The target is a RelE/ParE family toxin from a type II toxin-antitoxin system of a Chloroflexia bacterium. The site of interest is a largely helical surface bordered by loops, with a mix of aromatic, aliphatic and charged side chains.

Target sequence: MMSNIEFRVSPRAEQDLAAIRNYTRKTWGTGQEDAYALVIRNAFGRIQAFPEIGRRVSEQRPTVHELVLEYPTIVYQYAANTVTILRIVNPRRRRKH

Starting minibinder, 93 residues: GISEEDIDEALKAYEKLMEENEEEFREYFPFFDKEEMARAFKGFLKSLLKKGGEKMLEEFMKKMKGITSIAEANELFQKFHNAAWRLAEEEED

This is the structural model for those sequences.
């Protein structure tokens, strides 16, 4: 039974979200900004419902998980009945040559 | 093309899905009410039309009609969101 998962968004993740929303609005308009916000909120809901849904990042940080959705990837920590969103990462398709 | 009646029909289908799956909906969206989600859904349809054109929106709406759970709908949102963003990035070149 999951009843009282504490859910937090870190200052860095807030910056990530603001950057994604700002870029999306400037490039594609408010409709697209709202649509991406829906997808991100959906991802947050999945993590709240199933905190271990994301894969573990490394043995060195055993409470850190990532949920890879392509647009976006959500990096979060789950410990002590608390989920903290750490990063919201858009993929970058560029390769350095 | 896609009419306002087609869009309204898709919106009503999503609203019905939320009503029929209220417990599941609250599990995924404890912060939103159904009216907010309906508005976001309409914005999502407009986004698909703008980025992927009428063909992409038609495909989405057709697949949405077969959806019976919130989880299925969320997966469909993610799939089409990804496809639309891939196209948008290609057009920036």
């Amino acid at each position: 039974m999951m009843s009282n998962i504490e859910f937090r968004v870190s200052p860095r993740a807030e910056q990530d979200l603001a950057a994604i929303r700002n870029y999306t609005r400037k490039t594609w308009g408010t409709g697209q900004e709202d649509a991406y916000a829906l997808v991100i909120r959906n991802a947050f809901g999945r993590i709240q419902a199933f905190p271990e849904i994301g894969r573990r990042v490394s043995e060195q940080r055993p409470t850190v998980h990532e949920l890879v959705l392509e647009y976006p990837t959500i990096v979060y920590q789950y410990a002590a009945n608390t989920v903290t969103i750490l990063r919201i990462v858009n993929p970058r398709r560029r390769r350095k040559h | 093309g896609i009419s306002e009646e087609d869009i309204d029909e898709a919106l009503k289908a999503y609203e019905k899905l939320m009503e029929e799956n209220e417990e599941e909906f609250r599990e995924y969206f404890p912060f939103f009410d159904k009216e907010e989600m309906a508005r976001a859904f309409k914005g999502f349809l407009k986004s698909l039309l703008k980025k992927g054109g009428e063909k992409m929106l038609e495909e989405f709406m057709k697949k949405m009609k077969g959806i019976t759970s919130i989880a299925e709908a969320n997966e469909l949102f993610q799939k089409f969101h990804n496809a639309a963003w891939r196209l948008a990035e290609e057009e920036e070149d």

Every structure and outcome here was computed, and none was measured. Each variant was made from the baseline, the best design so far, and compared with it. Replacements always refer to the binder. The first baseline was the starting design, which could not be placed reliably on the target.

## Variant 1: S47Y and H81Y

With S47Y in helix 3 and H81Y in helix 5, the binder was predicted to bind more weakly. Both replacements introduced a large phenolic ring, but neither design had a dependable pose, so no contact could explain the loss.

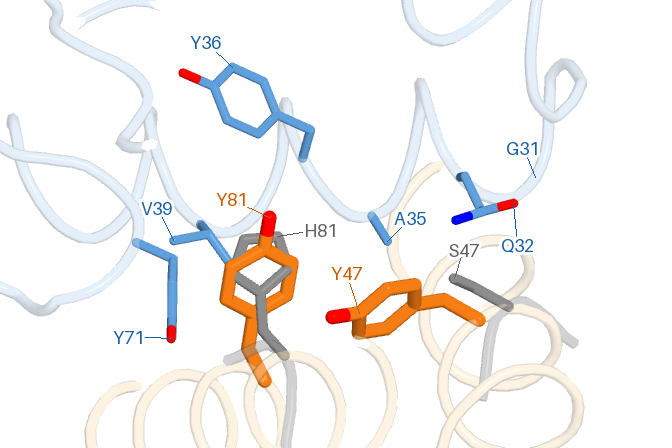
H81Y and S47Y near target Q32, Y36 and Y71, with old side chains gray, new ones orange and target residues blue. Here and below, any dashes link polar atoms that lie close in one sampled model; a bond that most other predictions lack is treated as absent in the text.

## Variant 2: K51R and N74Q

K51R in helix 3 and N74Q in helix 5 also weakened predicted binding. The first kept a positive charge and the second lengthened an amide side chain. The binder's placement stayed uncertain.

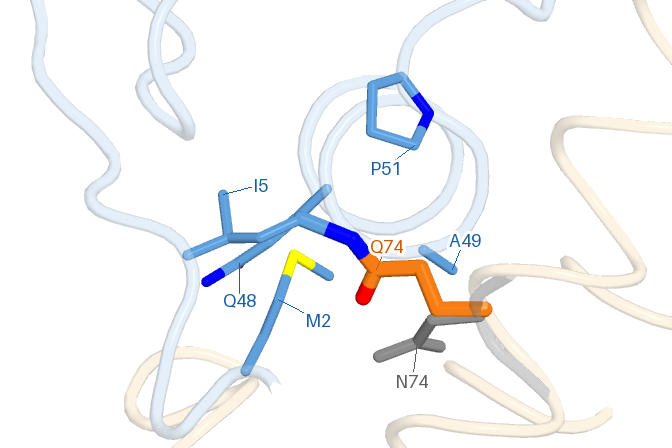
N74Q near target M2, Q48 and A49, with the old binder laid onto the new pose.

## Variant 3: F31L and R86M

The variant carrying F31L in a loop and R86M in helix 5 was predicted to bind more weakly. It gave up an aromatic ring and a positive charge, with no trustworthy pose to show which mattered.

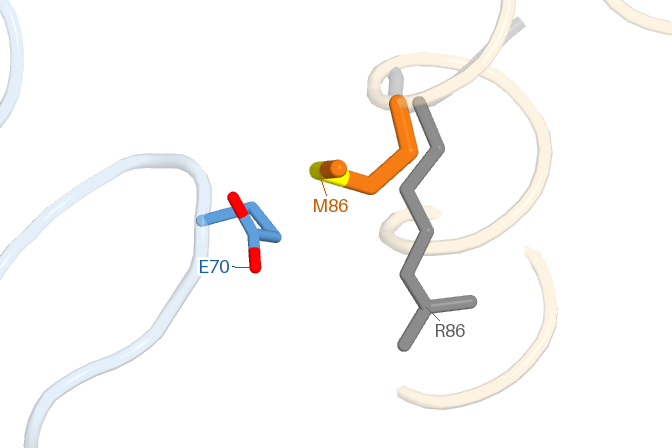
R86M near target E70, with the old binder laid onto the new pose.

## Variant 4: F31W and N74E

F31W and N74E left predicted binding about the same. This variant could be placed, with its loop tryptophan against target F7 and F44 and its helix 5 glutamate against target N42. An indole suits aromatic neighbours, but plausible contacts did not amount to a gain, and the baseline stayed.

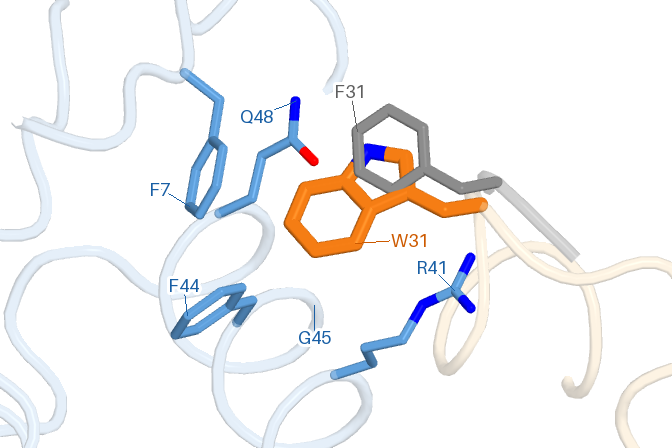
F31W with target F7, R41 and F44.

## Variant 5: Y28H and E89P

Y28H in helix 2 and E89P in helix 5 made little difference to predicted binding. Proline usually disturbs a helix, but without a reliable pose its effect on the interface could not be read.

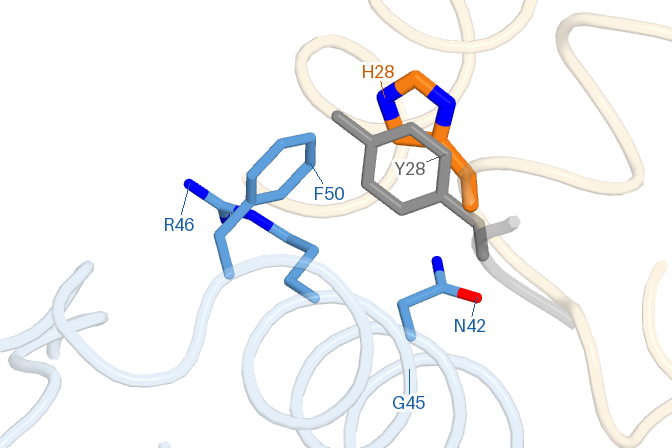
Y28H with target N42, G45, R46 and F50.

## Variant 6: A40R, S47D and E89S

Combining A40R and S47D in helix 3 with E89S in helix 5 gave weaker predicted binding. Charges were added to one helix and removed from the other, and the binding mode remained unresolved.

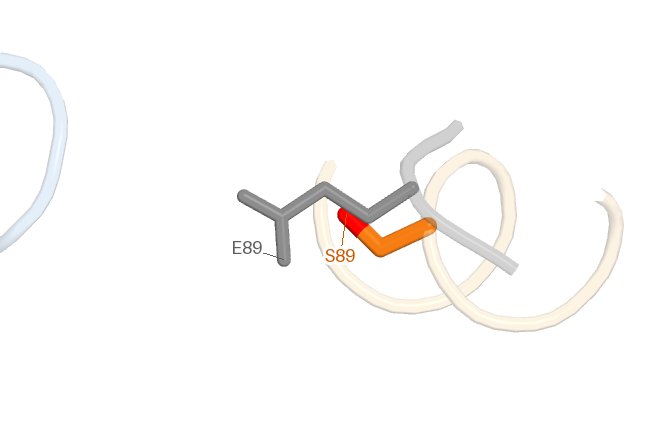
E89S, with the old binder laid onto the new pose and no target residue close enough to draw.

## Variant 7: N82H and E89S

With N82H and E89S, both in helix 5, the binder was again predicted to bind more weakly. No dependable pose emerged. E89S had now appeared in two losses, but never alone, so it could not be blamed.

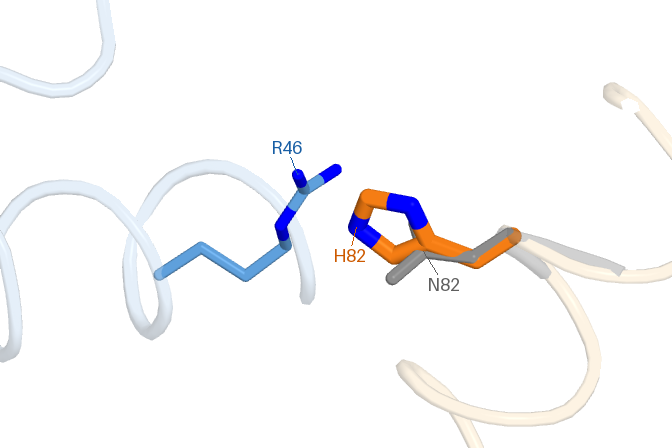
N82H near target R46, with the old binder laid onto the new pose.

## Variant 8: F44W and K46N

Predicted binding was essentially unchanged by F44W and K46N in helix 3. The tryptophan rested on target A35 and L38, a reasonable nonpolar match, while the asparagine only grazed target Q32. Neither was kept.

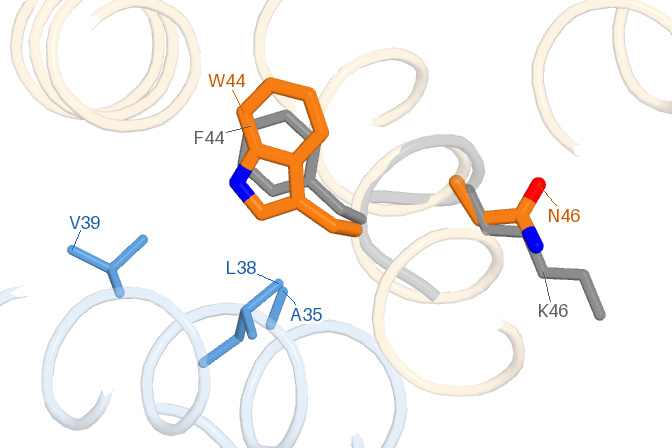
F44W and K46N with target A35, L38 and V39.

## Variant 9: Y28F and A88L

The Y28F and A88L variant was predicted to bind about as tightly as the baseline. The phenylalanine in helix 2 lay against target G45, R46, A49 and F50, and the leucine in helix 5 met target W28. The starting design remained the baseline.

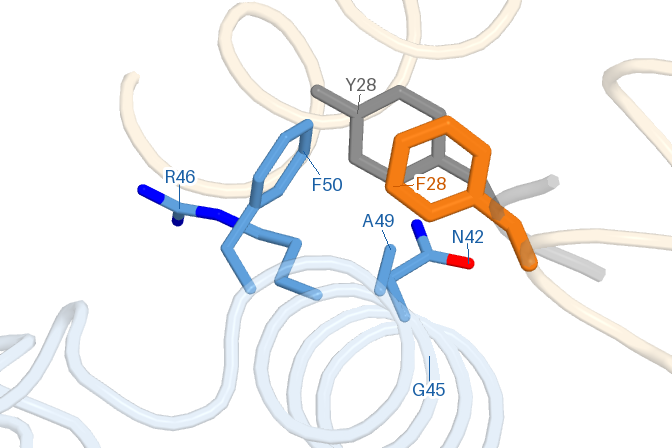
Y28F with target G45, R46, A49 and F50.

## Variant 10: P30K and A88M

With P30K in a loop and A88M in helix 5, the binder was predicted to bind more tightly. Where the baseline had no reliable pose, the methionine now lay against target W28 and the lysine brushed target Q48.

A flexible, sulfur-containing side chain fits well against an indole ring. However, leucine had reached the same tryptophan without a gain, and removing proline may have freed the loop, so neither replacement could take sole credit. Both entered the baseline.

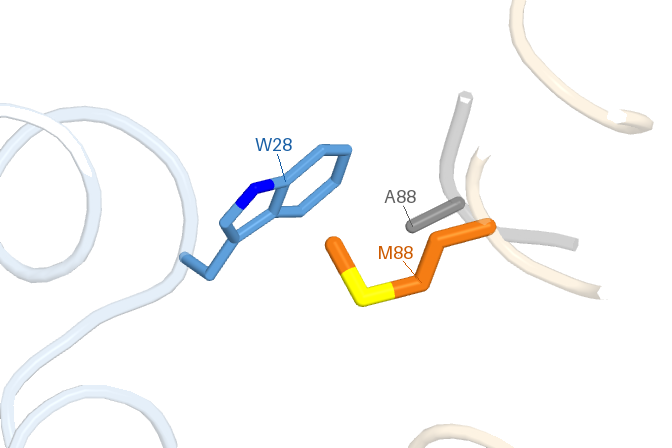
A88M with target W28.

## Variant 11: F32I and M88L

F32I and M88L produced no clear change in predicted binding. Binder loop position 32 still touched target R41, and position 88 still touched target W28. This suggested that either methionine or leucine could serve beside that ring. The baseline kept F32 and M88.

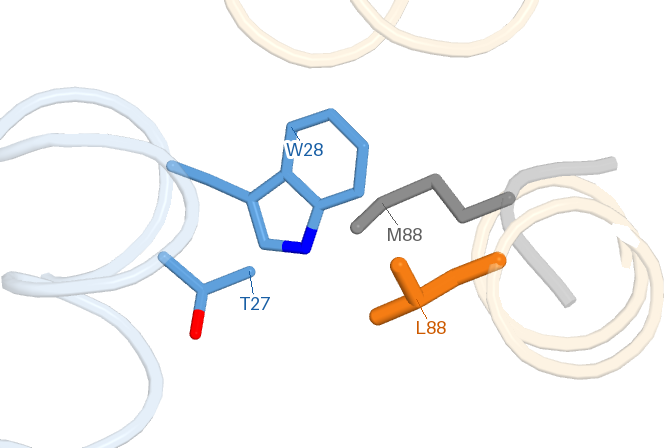
M88L with target T27 and W28.

## Variant 12: M37T and W85M

M37T in helix 3 and W85M in helix 5 tightened predicted binding. Binder M37 had leaned on target L38, whereas the threonine touched target R41 and hydrogen-bonded to it. Binder W85 had contacted target T24, Y36 and Y71; the methionine kept both tyrosines and exchanged T24 for W28 and Q32.

A slimmer chain may have settled more easily among these aromatic rings, though the new hydrogen bond could also have helped. Elsewhere, binder Y14 gained a hydrogen bond to target N42, and binder E23 and F25 reached target M2 and G45, respectively. Both replacements were carried forward.

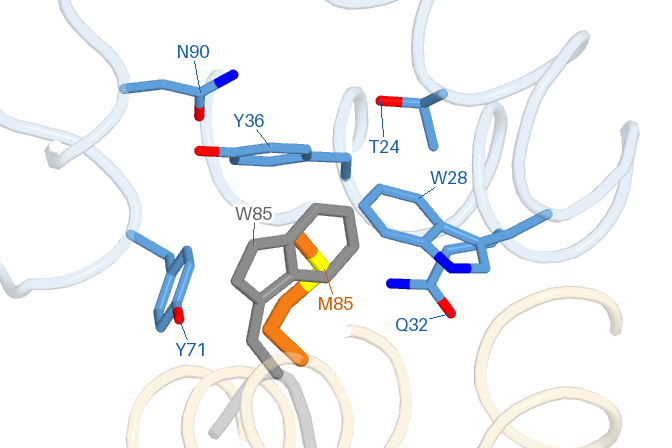
W85M with target T24, W28, Q32, Y36 and Y71.

## Variant 13: Q78G and E89Q

The variant with Q78G and E89Q in helix 5 was predicted to bind far more weakly. Binder Q78 had hydrogen-bonded to the backbone of target L69 and Y71, and glycine made no lasting contact. Glutamine at 89 preserved the glutamate's contacts with target W28 and Y71.

The pose shifted, and the contacts recently gained by binder Y14, E23 and F25 disappeared. Loss of the Q78 anchor seemed the likelier cause, especially as glycine also destabilizes helices, but the lost charge at 89 may have contributed.

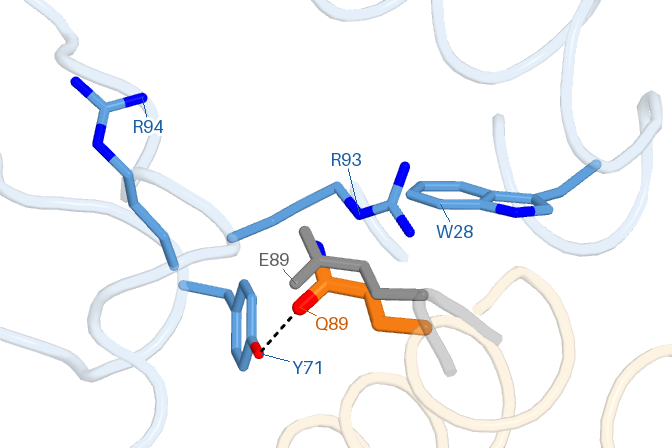
E89Q with target W28, Y71, R93 and R94.

## Variant 14: S47H and E90A

Predicted binding weakened with S47H in helix 3 and E90A in helix 5. Histidine kept the serine's hydrogen bond to target Q32 and added packing there, while position 90 had no stable contact either way. These local contacts did not explain the result, although binder Y14, E23 and F25 again lost theirs.

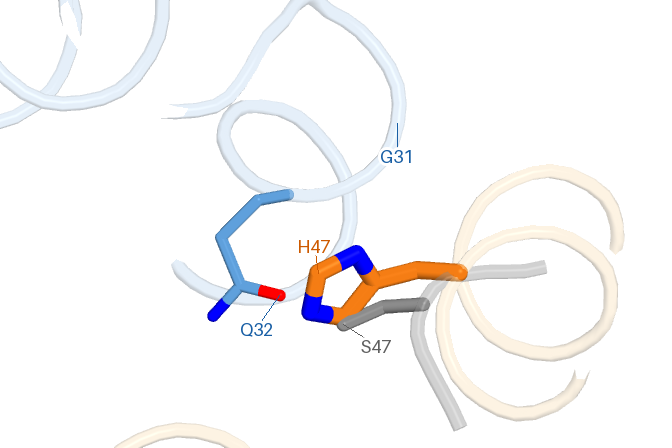
S47H with target G31 and Q32.

## Variant 15: E27L, F29E and H81F

With E27L in helix 2, F29E in the following loop and H81F in helix 5, the binder was predicted to bind more tightly. Phenylalanine at 81 retained the histidine's contacts with target Y36, V39 and Y71 and added A35, plausibly because a nonpolar ring better suited this hydrophobic patch. Leucine at 27 kept target Q48 and added G45, while position 29 made no steady contact before or after.

Binder Y28 and F31 gained contacts, and Y14, F25 and N74 lost some. All three replacements joined the baseline, their individual contributions unknown.

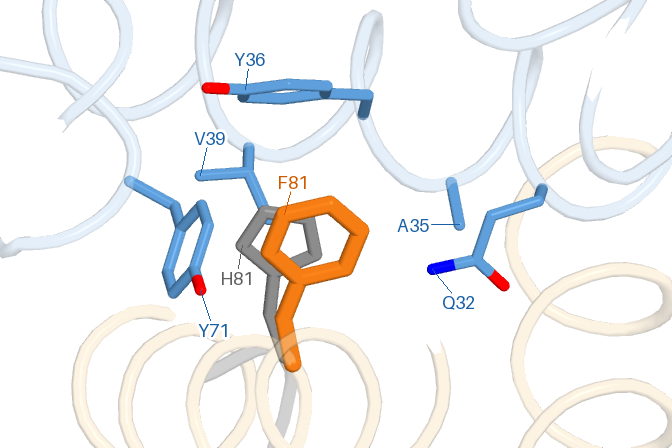
H81F with target A35, Y36, V39 and Y71.

## Variant 16: E22P and N74Q

E22P in helix 2 and N74Q in helix 5 gave tighter predicted binding. Position 22 had no steady target contact in either form. Glutamine at 74 stayed against target N42 but lost the asparagine's hydrogen bond, so direct contacts offered no clear reason for the gain.

The effect may have been indirect: binder Y28 moved from target R41 and N42 to R46, while binder F31 reached target G45 and traded packing on target R41 for a backbone hydrogen bond. N74Q had been part of a loss in variant 2, with a different partner and baseline. Here both replacements were kept.

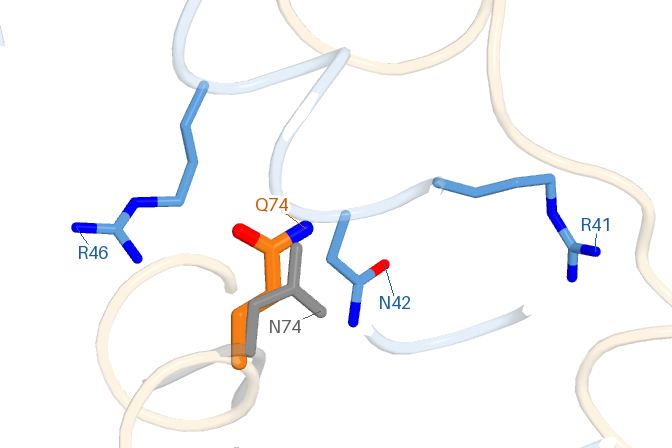
N74Q with target R41, N42 and R46.

## Variant 17: E36L and L48Q

E36L and L48Q in helix 3 left predicted binding about level. Leucine at 36 exchanged a salt bridge to target R41 for packing against target D34, A37, L38 and R41. Position 48, previously without a stable contact, hydrogen-bonded to target Q32. Binder Y28 and F44 gained packing too, but binder R39 came near the like-charged target R21. Gains and costs may have cancelled, and the baseline stood.

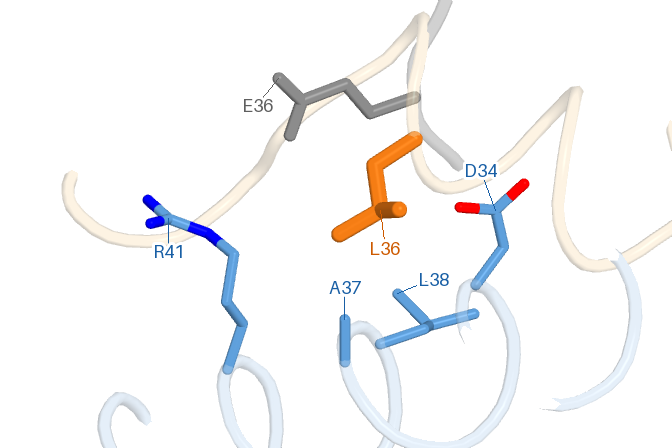
E36L with target D34, A37, L38 and R41.

## Variant 18: K30N and N82R

With K30N in the loop and N82R in helix 5, the binder was predicted to bind far more weakly, and it could no longer be placed reliably. Binder K30 had only skimmed target F7 and Q48, whereas N82 had hydrogen-bonded to the backbone of target L69 and sat against target E70 and Y71. A long arginine probably fitted poorly in place of that short amide, though K30N could not be excluded.

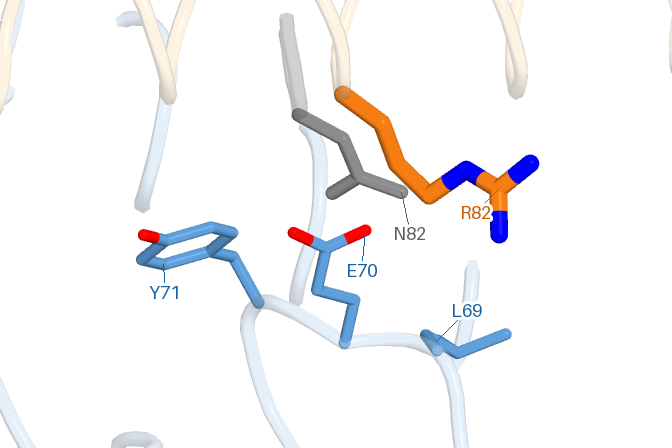
N82R near target L69, E70 and Y71, with the variant laid onto the earlier design's pose.

## The resulting design

Variant 16 was the best overall, carrying E22P, E27L, F29E, P30K, M37T, N74Q, H81F, W85M and A88M. It was predicted to bind far more tightly than the starting design, with a confidently modelled interface.

Final sequence: GISEEDIDEALKAYEKLMEENPEEFRLYEKFFDKEETARAFKGFLKSLLKKGGEKMLEEFMKKMKGITSIAEAQELFQKFFNAAMRLMEEEED

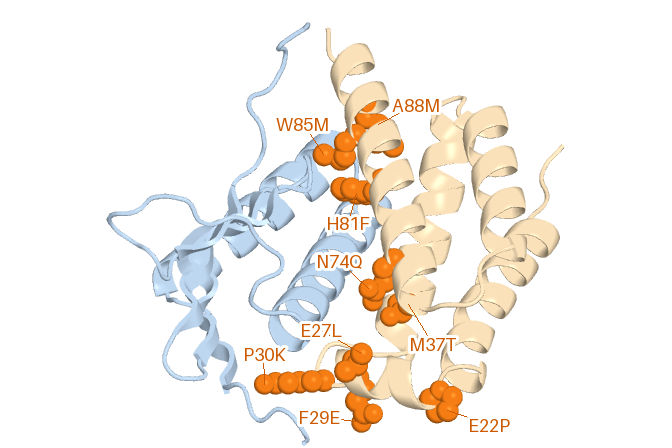
The final complex, with the target pale blue, the binder pale orange and side chains that differ from the start as orange spheres.

## What this target wants from a binder

The predictions favored an interface carried largely by helix 5. Its nonpolar side chains covered the target's hydrophobic surface: F77 and F81 on target A35 and V39, M85 among target W28, Y36 and Y71, and methionine or leucine at 88 against target W28. Beside them, the amides of binder Q78 and N82 hydrogen-bonded to the target's loop backbone around L69.

Binder aromatics Y28 and F31 formed a second patch around target G45, with F31 reaching target F7 and F44. Binder T37 and A40 ended up against target L38. Salt bridges completed the modelled interface, pairing binder E36, R39, R86, E92 and D93 with target R41, D34, E70, R93 and R94, respectively.

The predictions argued most strongly against removing the side chain at 78 or putting a long, charged one at 82, and every variant that replaced S47 also fared worse. Because replacements always came in groups, these position-by-position preferences remain inferences.